# Editing a minibinder against an ArsR family transcriptional regulator

The target is an ArsR family transcriptional regulator from Propionivibrio.

Target sequence: MTNADKRDNGACGCALSARGRALLFGLSSLNRLRVLYALEDEERCVGELVDALGLSQSLVSQQLGLLLDGKLVSARRSGRRTYYAIASPDLNALLKMALDTYRHS

Starting binder sequence: PKSEEEVLKIAKKMMKEIVKQIKKDPESEEVEEKMKEFKEFGEKYVSGEKAKIIAQAQYAIAENIREELKEKRKQ

The predicted pose of the binder on its target:
Amino acid sequence: MTNADKRDNGACGCALSARGRALLFGLSSLNRLRVLYALEDEERCVGELVDALGLSQSLVSQQLGLLLDGKLVSARRSGRRTYYAIASPDLNALLKMALDTYRHS
Amino acid sequence: PKSEEEVLKIAKKMMKEIVKQIKKDPESEEVEEKMKEFKEFGEKYVSGEKAKIIAQAQYAIAENIREELKEKRKQ
Repeated sequence: MTNADKRDNGACGCALSARGRALLFGLSSLNRLRVLYALEDEERCVGELVDALGLSQSLVSQQLGLLLDGKLVSARRSGRRTYYAIASPDLNALLKMALDTYRHS
Repeated sequence: PKSEEEVLKIAKKMMKEIVKQIKKDPESEEVEEKMKEFKEFGEKYVSGEKAKIIAQAQYAIAENIREELKEKRKQ
């Protein structure tokens, strides 16, 4: 439904919460999707994500910043490393249901 | 649609078939038509914020899989 109509009601009963919109934003980019998938079962530091995804450290850090801003992940400092995890168990449950599509292909 | 659980089961089955067709030919008109059908199904029959988030996320994930496979085939 691209657009044509501008109008009428786009926001009515179809509106999502800020959390829902943030989740869809995180899943709308292949790189962000892959980071979220790598975090679904356990927290990881940047180096582990770089190794798991085969992406550059700067790109992984950029994606993590976007996910932090969207409150999709949280950061925990431990020693000299920062570990990232899905921000809450409720969010993780939603992600696991949606990521079945990615896993089950 | 009856219950939220039943509607989500239908959506899951539809999406499983869509991903199967994406893997077969991500650029086919059949994929285009099935993705449109899924979106219309979600808008018409999926109610409740949690179910809407899940259905829309499934759609977004399928589009990412589709785009990834399109890029791989162009190499």

All structures and changes in binding described here are computed predictions, not measurements.

## V19F/E49P/Q58D/I61V

The candidate V19F/E49P/Q58D/I61V is predicted to diminish binding sharply and yields no reliable pose. In the starting binder, Ile61 of helix 3 sits among the target's Leu27, Leu33, Ala98, Leu99, Thr101 and Tyr102, while Glu49 hydrogen bonds to target Ser17. Valine may underfill that pocket, and proline cannot reproduce glutamate's side-chain bonding, but the edits cannot be judged separately. The starting design remains the parent.

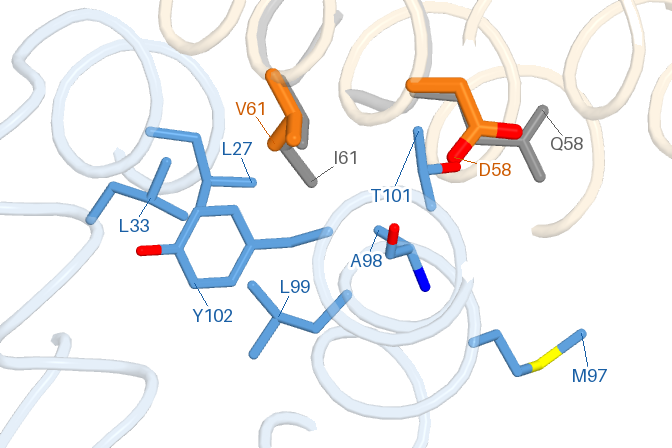
I61V and Q58D laid onto the parent's pose near target Leu27, Met97 and Tyr102, with old side chains gray, new ones orange and target residues blue. Each close-up shows one of several predicted models, with close polar atoms joined by dashes; some don't hold up in repeat predictions, and the text doesn't count them.

## L69E

L69E is expected to enhance affinity and becomes the parent. Neither leucine nor glutamate at this helix 3 position makes a lasting contact with the target. Elsewhere, binder Lys50 gains packing against target Met97, while Lys23 loses its hydrogen bond to target Ser105 and Ile61 leaves target Thr101. These shifts do not clearly explain the gain; glutamate may simply suit a position outside the interface.

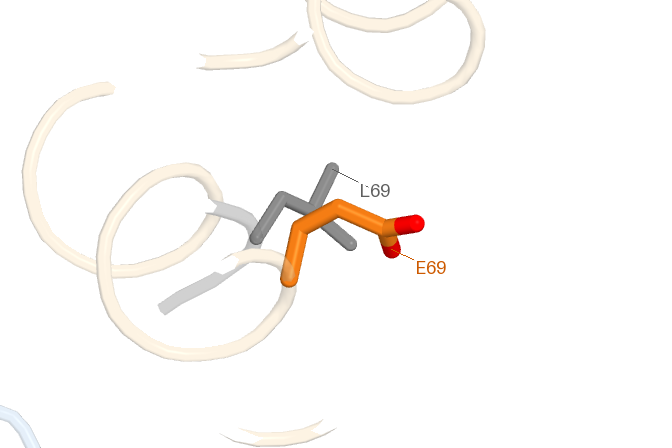
L69E, with no target residue close enough to be drawn.

## L8F/A57P/I61L/E67K

Together, L8F/A57P/I61L/E67K are expected to reduce affinity greatly, and the candidate is dropped. No dependable complex emerges. In the parent, Ala57 lies within helix 3, grazing the target's Leu23, Leu24, Leu27 and Ala98. Proline there could distort the helix just as Leu61 reshapes a central contact, although the other edits may also contribute.

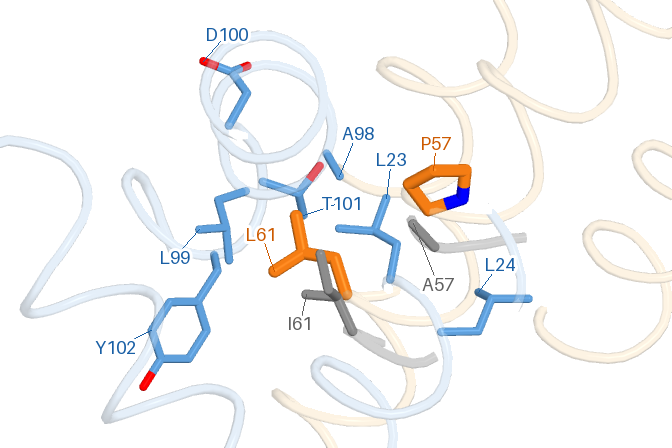
I61L and A57P laid onto the parent's pose, with target Leu23, Leu24, Ala98 and Tyr102.

## I65F

A large drop in binding is predicted for I65F, so the parent stands. Like isoleucine, the phenylalanine rests against target Tyr102, and binder Lys50 loses its contact with target Met97. The ring gains no new partner and may be too bulky here, though the contacts alone do not account for so large an effect.

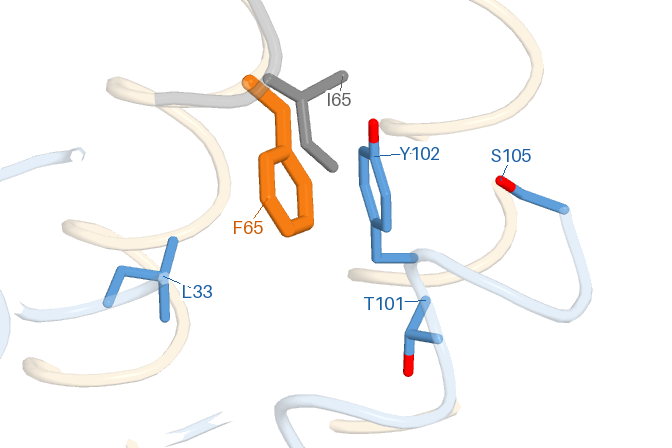
I65F beside target Leu33, Thr101, Tyr102 and Ser105.

## E49V/I54H/N64Q/E71M

E49V/I54H/N64Q/E71M is predicted to diminish binding severely and is set aside, its placement on the target uncertain. The parent's Ile54 packs against target Leu94 and Met97, a nonpolar surface that histidine probably suits less well. Its Asn64 hydrogen bonds to the backbone of target Leu27 and Leu30, which the longer glutamine might overshoot. No single edit can be blamed.

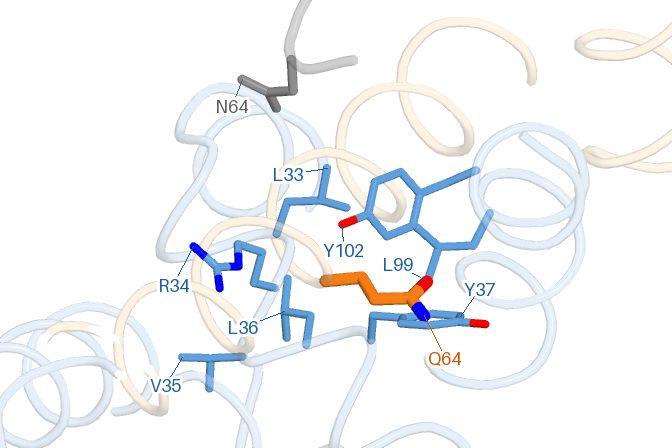
N64Q laid onto the parent's pose, with target Leu33, Arg34, Tyr37 and Tyr102.

## A60V

A60V is predicted to boost binding and is carried forward. The parent's alanine, on helix 3, only brushes target Leu27 and Ser28, whereas valine packs against both. The added methyl groups probably fill spare room at the interface, outweighing the lost contact between binder Lys50 and target Met97.

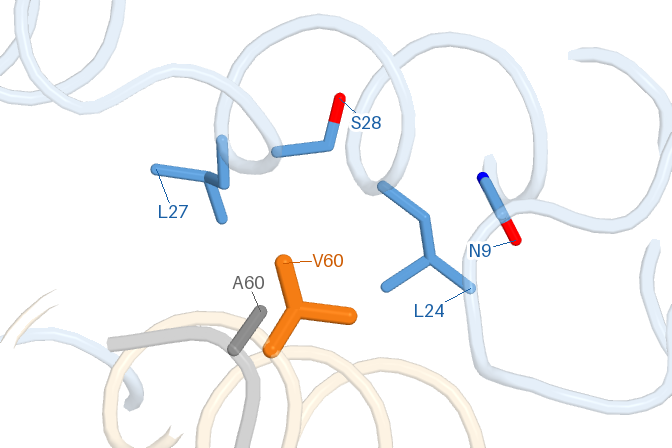
A60V with target Leu24, Leu27 and Ser28.

## Q58K

With Q58K, affinity is expected to rise, and this candidate becomes the parent. The binder's glutamine simply lies against target Ala98. Lysine forms a salt bridge with target Asp100 and hydrogen bonds to Thr101 and the backbone of Met97, suggesting that a long side chain with a charged amino tip suits this cluster of oxygen atoms. Binder Val19 and Lys23 also come to rest on target Ser105, and Ile61 regains target Thr101.

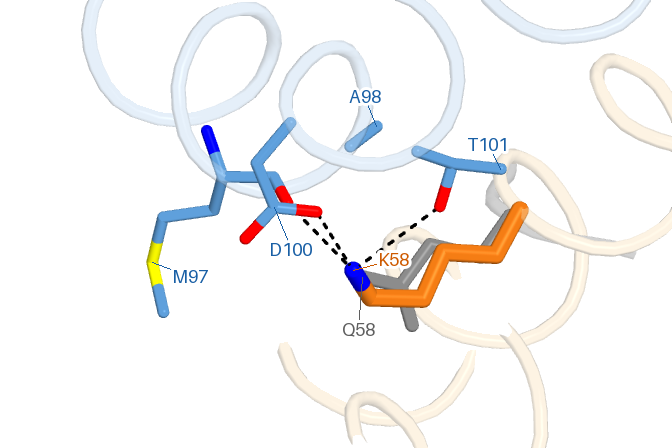
Q58K with target Met97, Ala98, Asp100 and Thr101.

## S47I/Q56R/A62L/I65A

S47I/Q56R/A62L/I65A is expected to reduce affinity substantially and is not kept. The modelled pose is unreliable, so only the parent's contacts offer clues. Alanine would remove much of Ile65's packing against target Thr101, Tyr102 and Ser105, while Arg56 would bring a charge beside target Leu24. Either could matter, as could the larger side chains at binder positions 47 and 62.

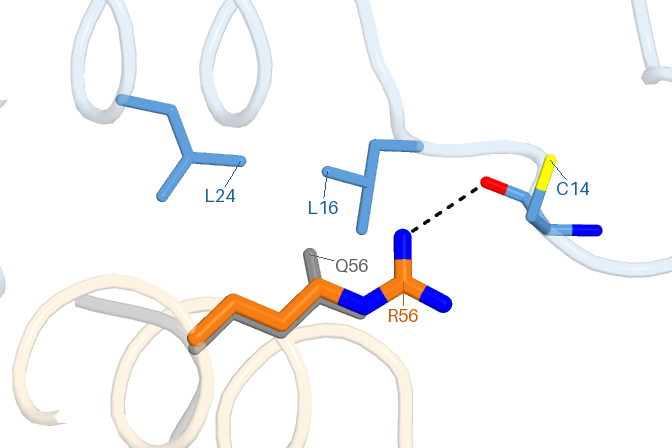
Q56R near target Cys14, Leu16 and Leu24.

## L8S/E49M/Q56L/E67K

Predicted binding falls steeply with L8S/E49M/Q56L/E67K, leaving the parent unchanged. This candidate also lacks a trustworthy pose. Methionine gives up the carboxylate with which binder Glu49 hydrogen bonds to target Ser17. Leu8 hardly meets the target, but serine there might weaken the binder's own fold. The effect of Leu56 cannot be read from this combination.

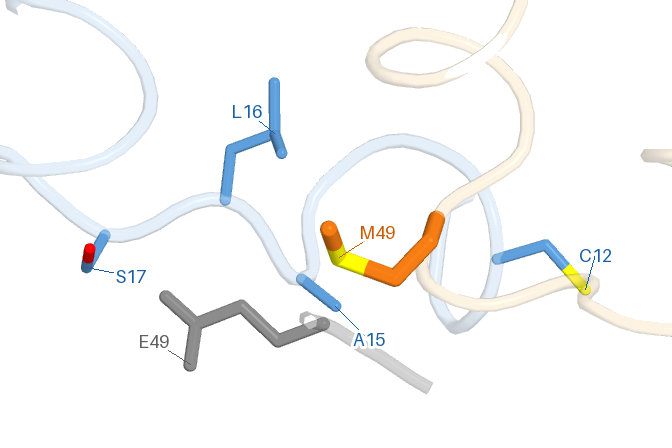
E49M laid onto the parent's pose, near target Ala15, Leu16 and Ser17.

## E68D

E68D is predicted to diminish binding markedly and is discarded. The binder's glutamate lies against target Leu30 and hydrogen bonds to Tyr102; aspartate, one carbon shorter, keeps only the Leu30 contact. Binder Lys12 also loses its salt bridge to target Asp100, and Ile61 and Ile65 both leave target Thr101. In this parent, the shorter side chain appears to loosen the wider interface.

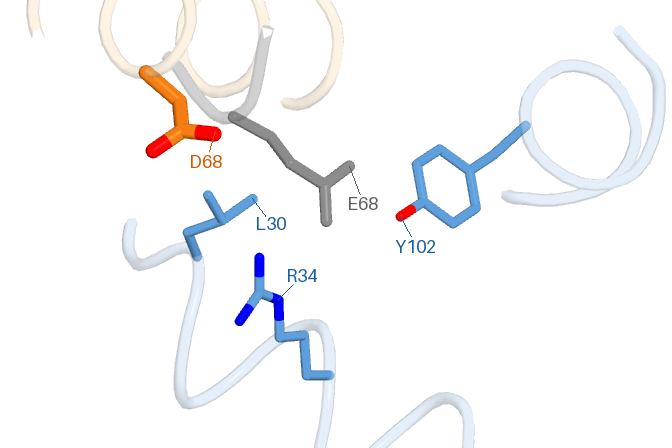
E68D with target Leu30, Arg34 and Tyr102.

## K58M

The edit K58M is expected to reduce affinity considerably, and Lys58 stays. Methionine is similarly long but holds no steady contact, forfeiting the bonds to target Met97, Asp100 and Thr101. Binder Lys12, Lys23 and Lys50 lose their contacts with target Asp100, Ser105 and Leu94, respectively. Lysine's amino group therefore seems to matter more than its length.

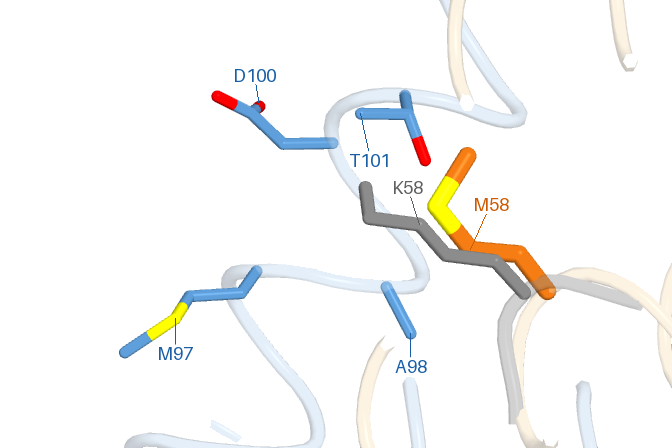
K58M with target Met97, Ala98, Asp100 and Thr101.

## E68Q

E68Q is predicted to diminish binding, though less than E68D, and is not adopted. Glutamine preserves the length and the contact with target Leu30, but it too loses the hydrogen bond to Tyr102. Binder Gln56 and Lys58 gain packing on target Leu16 and Ala98, while Val19 and Lys23 leave target Ser105 and Ile61 leaves target Thr101. In this parent, both reach and charge seem useful at position 68.

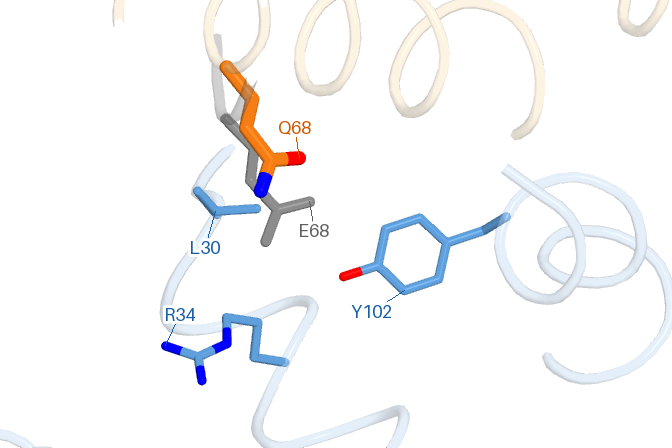
E68Q with target Leu30, Arg34 and Tyr102.

## M15S/Q56L/A57G/E68D

The combination M15S/Q56L/A57G/E68D is expected to enhance affinity and becomes the parent. On helix 1, Ser15 keeps methionine's contact with target Thr101 and adds a hydrogen bond to it. Leu56 offers target Leu24 a nonpolar partner, and Gly57, like alanine, only skims the target. Binder Lys52, Ile53 and Lys58 gain packing against target Leu16, Leu23 and Ala98, respectively, although Lys58 loses its salt bridge.

Asp68 again lacks the bond to target Tyr102. Since E68D is unfavorable alone, the accompanying edits apparently offset or remove its cost, but this candidate does not show which is responsible.

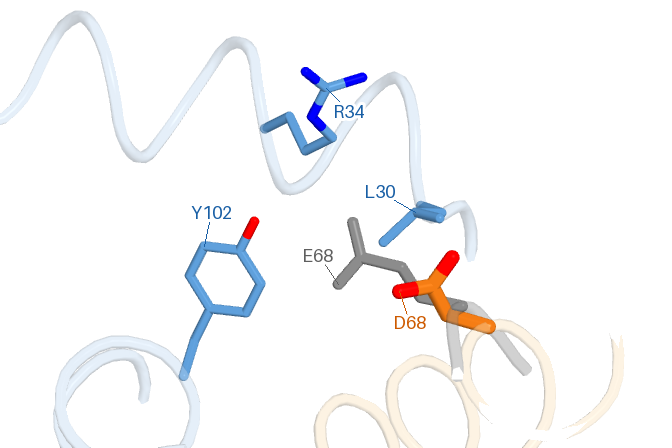
E68D in this combination, with target Leu30, Arg34 and Tyr102.

## S15M

Restoring methionine with S15M is predicted to diminish binding strongly, so Ser15 is retained. Methionine still touches target Thr101, but the hydrogen bond disappears, as does binder Ile61's contact with that residue. Binder Lys16 now reaches Thr101 and Lys58 recovers its salt bridge to target Asp100, evidently without compensating. This reversal isolates Ser15 as important in the parent, probably because its small hydroxyl side chain pairs well with threonine.

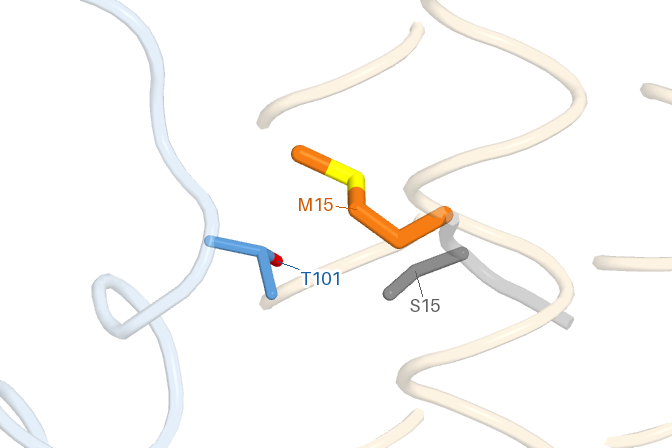
S15M beside target Thr101.

## K52W

For K52W, a much lower affinity is expected, and the parent is kept. The binder's Lys52 rests against Leu16 in a target loop, whereas the tryptophan candidate has no credible pose. A rigid indole may not fit where a flexible chain does, but there are no new contacts to confirm this.

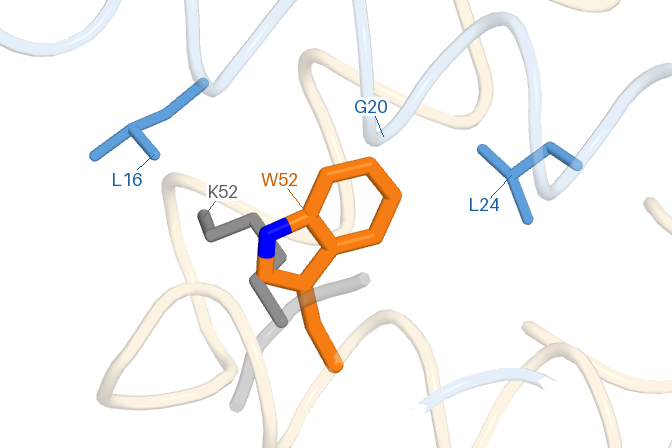
K52W with target Leu16, Gly20 and Leu24.

## K58L

K58L is expected to reduce affinity sharply and is rejected. Leucine packs against target Ala98 and Tyr102, and its backbone hydrogen bonds to Tyr102, but lysine's bond to the target's Met97 backbone is gone. Binder Lys16 and Val19 gain contacts with target Thr101 and Tyr102, while Lys12 loses target Asp100 and Ser15 detaches from target Thr101. As with methionine, nonpolar character seems a poor substitute for the amino group.

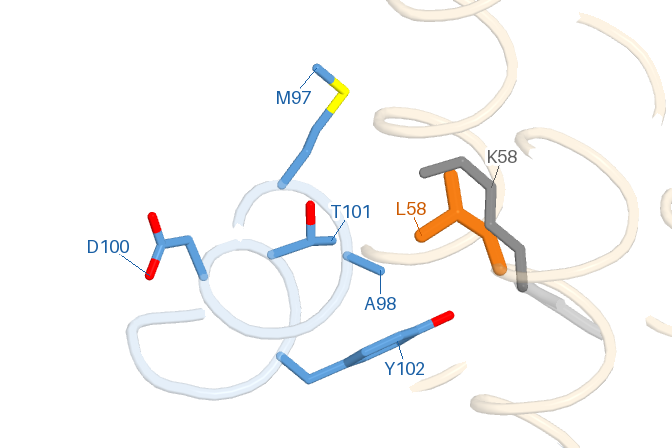
K58L with target Met97, Ala98, Asp100, Thr101 and Tyr102.

## The resulting design

The best design carries M15S/Q56L/A57G/Q58K/A60V/E68D/L69E. It has a confidently modelled interface and is predicted to bind far better than the starting design.

Final binder sequence: PKSEEEVLKIAKKMSKEIVKQIKKDPESEEVEEKMKEFKEFGEKYVSGEKAKIIALGKYVIAENIREDEKEKRKQ

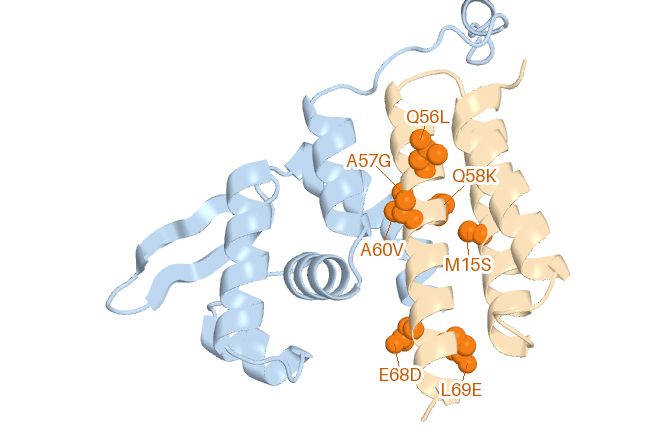
The whole final complex, with the target pale blue, the binder pale orange and side chains that differ from the start shown as orange spheres.

## What this target wants from a binder

The predictions favor aliphatic side chains along binder helix 3, laid against the target's leucine-rich surface. Ile61 is central, reaching target Leu27, Leu33, Ala98, Leu99, Thr101 and Tyr102. Around it, Ile53 meets target Gly20 and Leu23, Ile54 meets Leu94 and Met97, Leu56 meets Leu24, Val60 meets Leu27, and Ile65 meets Tyr102 and Ser105. Of these, only positions 60 and 65 are tested singly, favoring valine over alanine and isoleucine over phenylalanine.

At the polar sites, the predictions favor well-placed hydrogen bonding groups. The clearest are binder Lys58, bonding to the target's Met97 backbone, and Ser15, bonding to target Thr101. Binder Lys12 pairs with target Asp100, Glu49 with target Ser17, and Asn64 with the target's Leu27 backbone, though their individual contributions are not isolated. Position 68 depends on context: glutamate is preferred in single edits, yet aspartate is tolerated alongside M15S/Q56L/A57G. Away from the interface, glutamate is favored over leucine at 69.

The predictions argue against large aromatic rings at binder positions 52 and 65, nonpolar replacements for Lys58, and methionine in place of Ser15. Proline in helix 3 also merits caution, although it appears only in combination with other edits.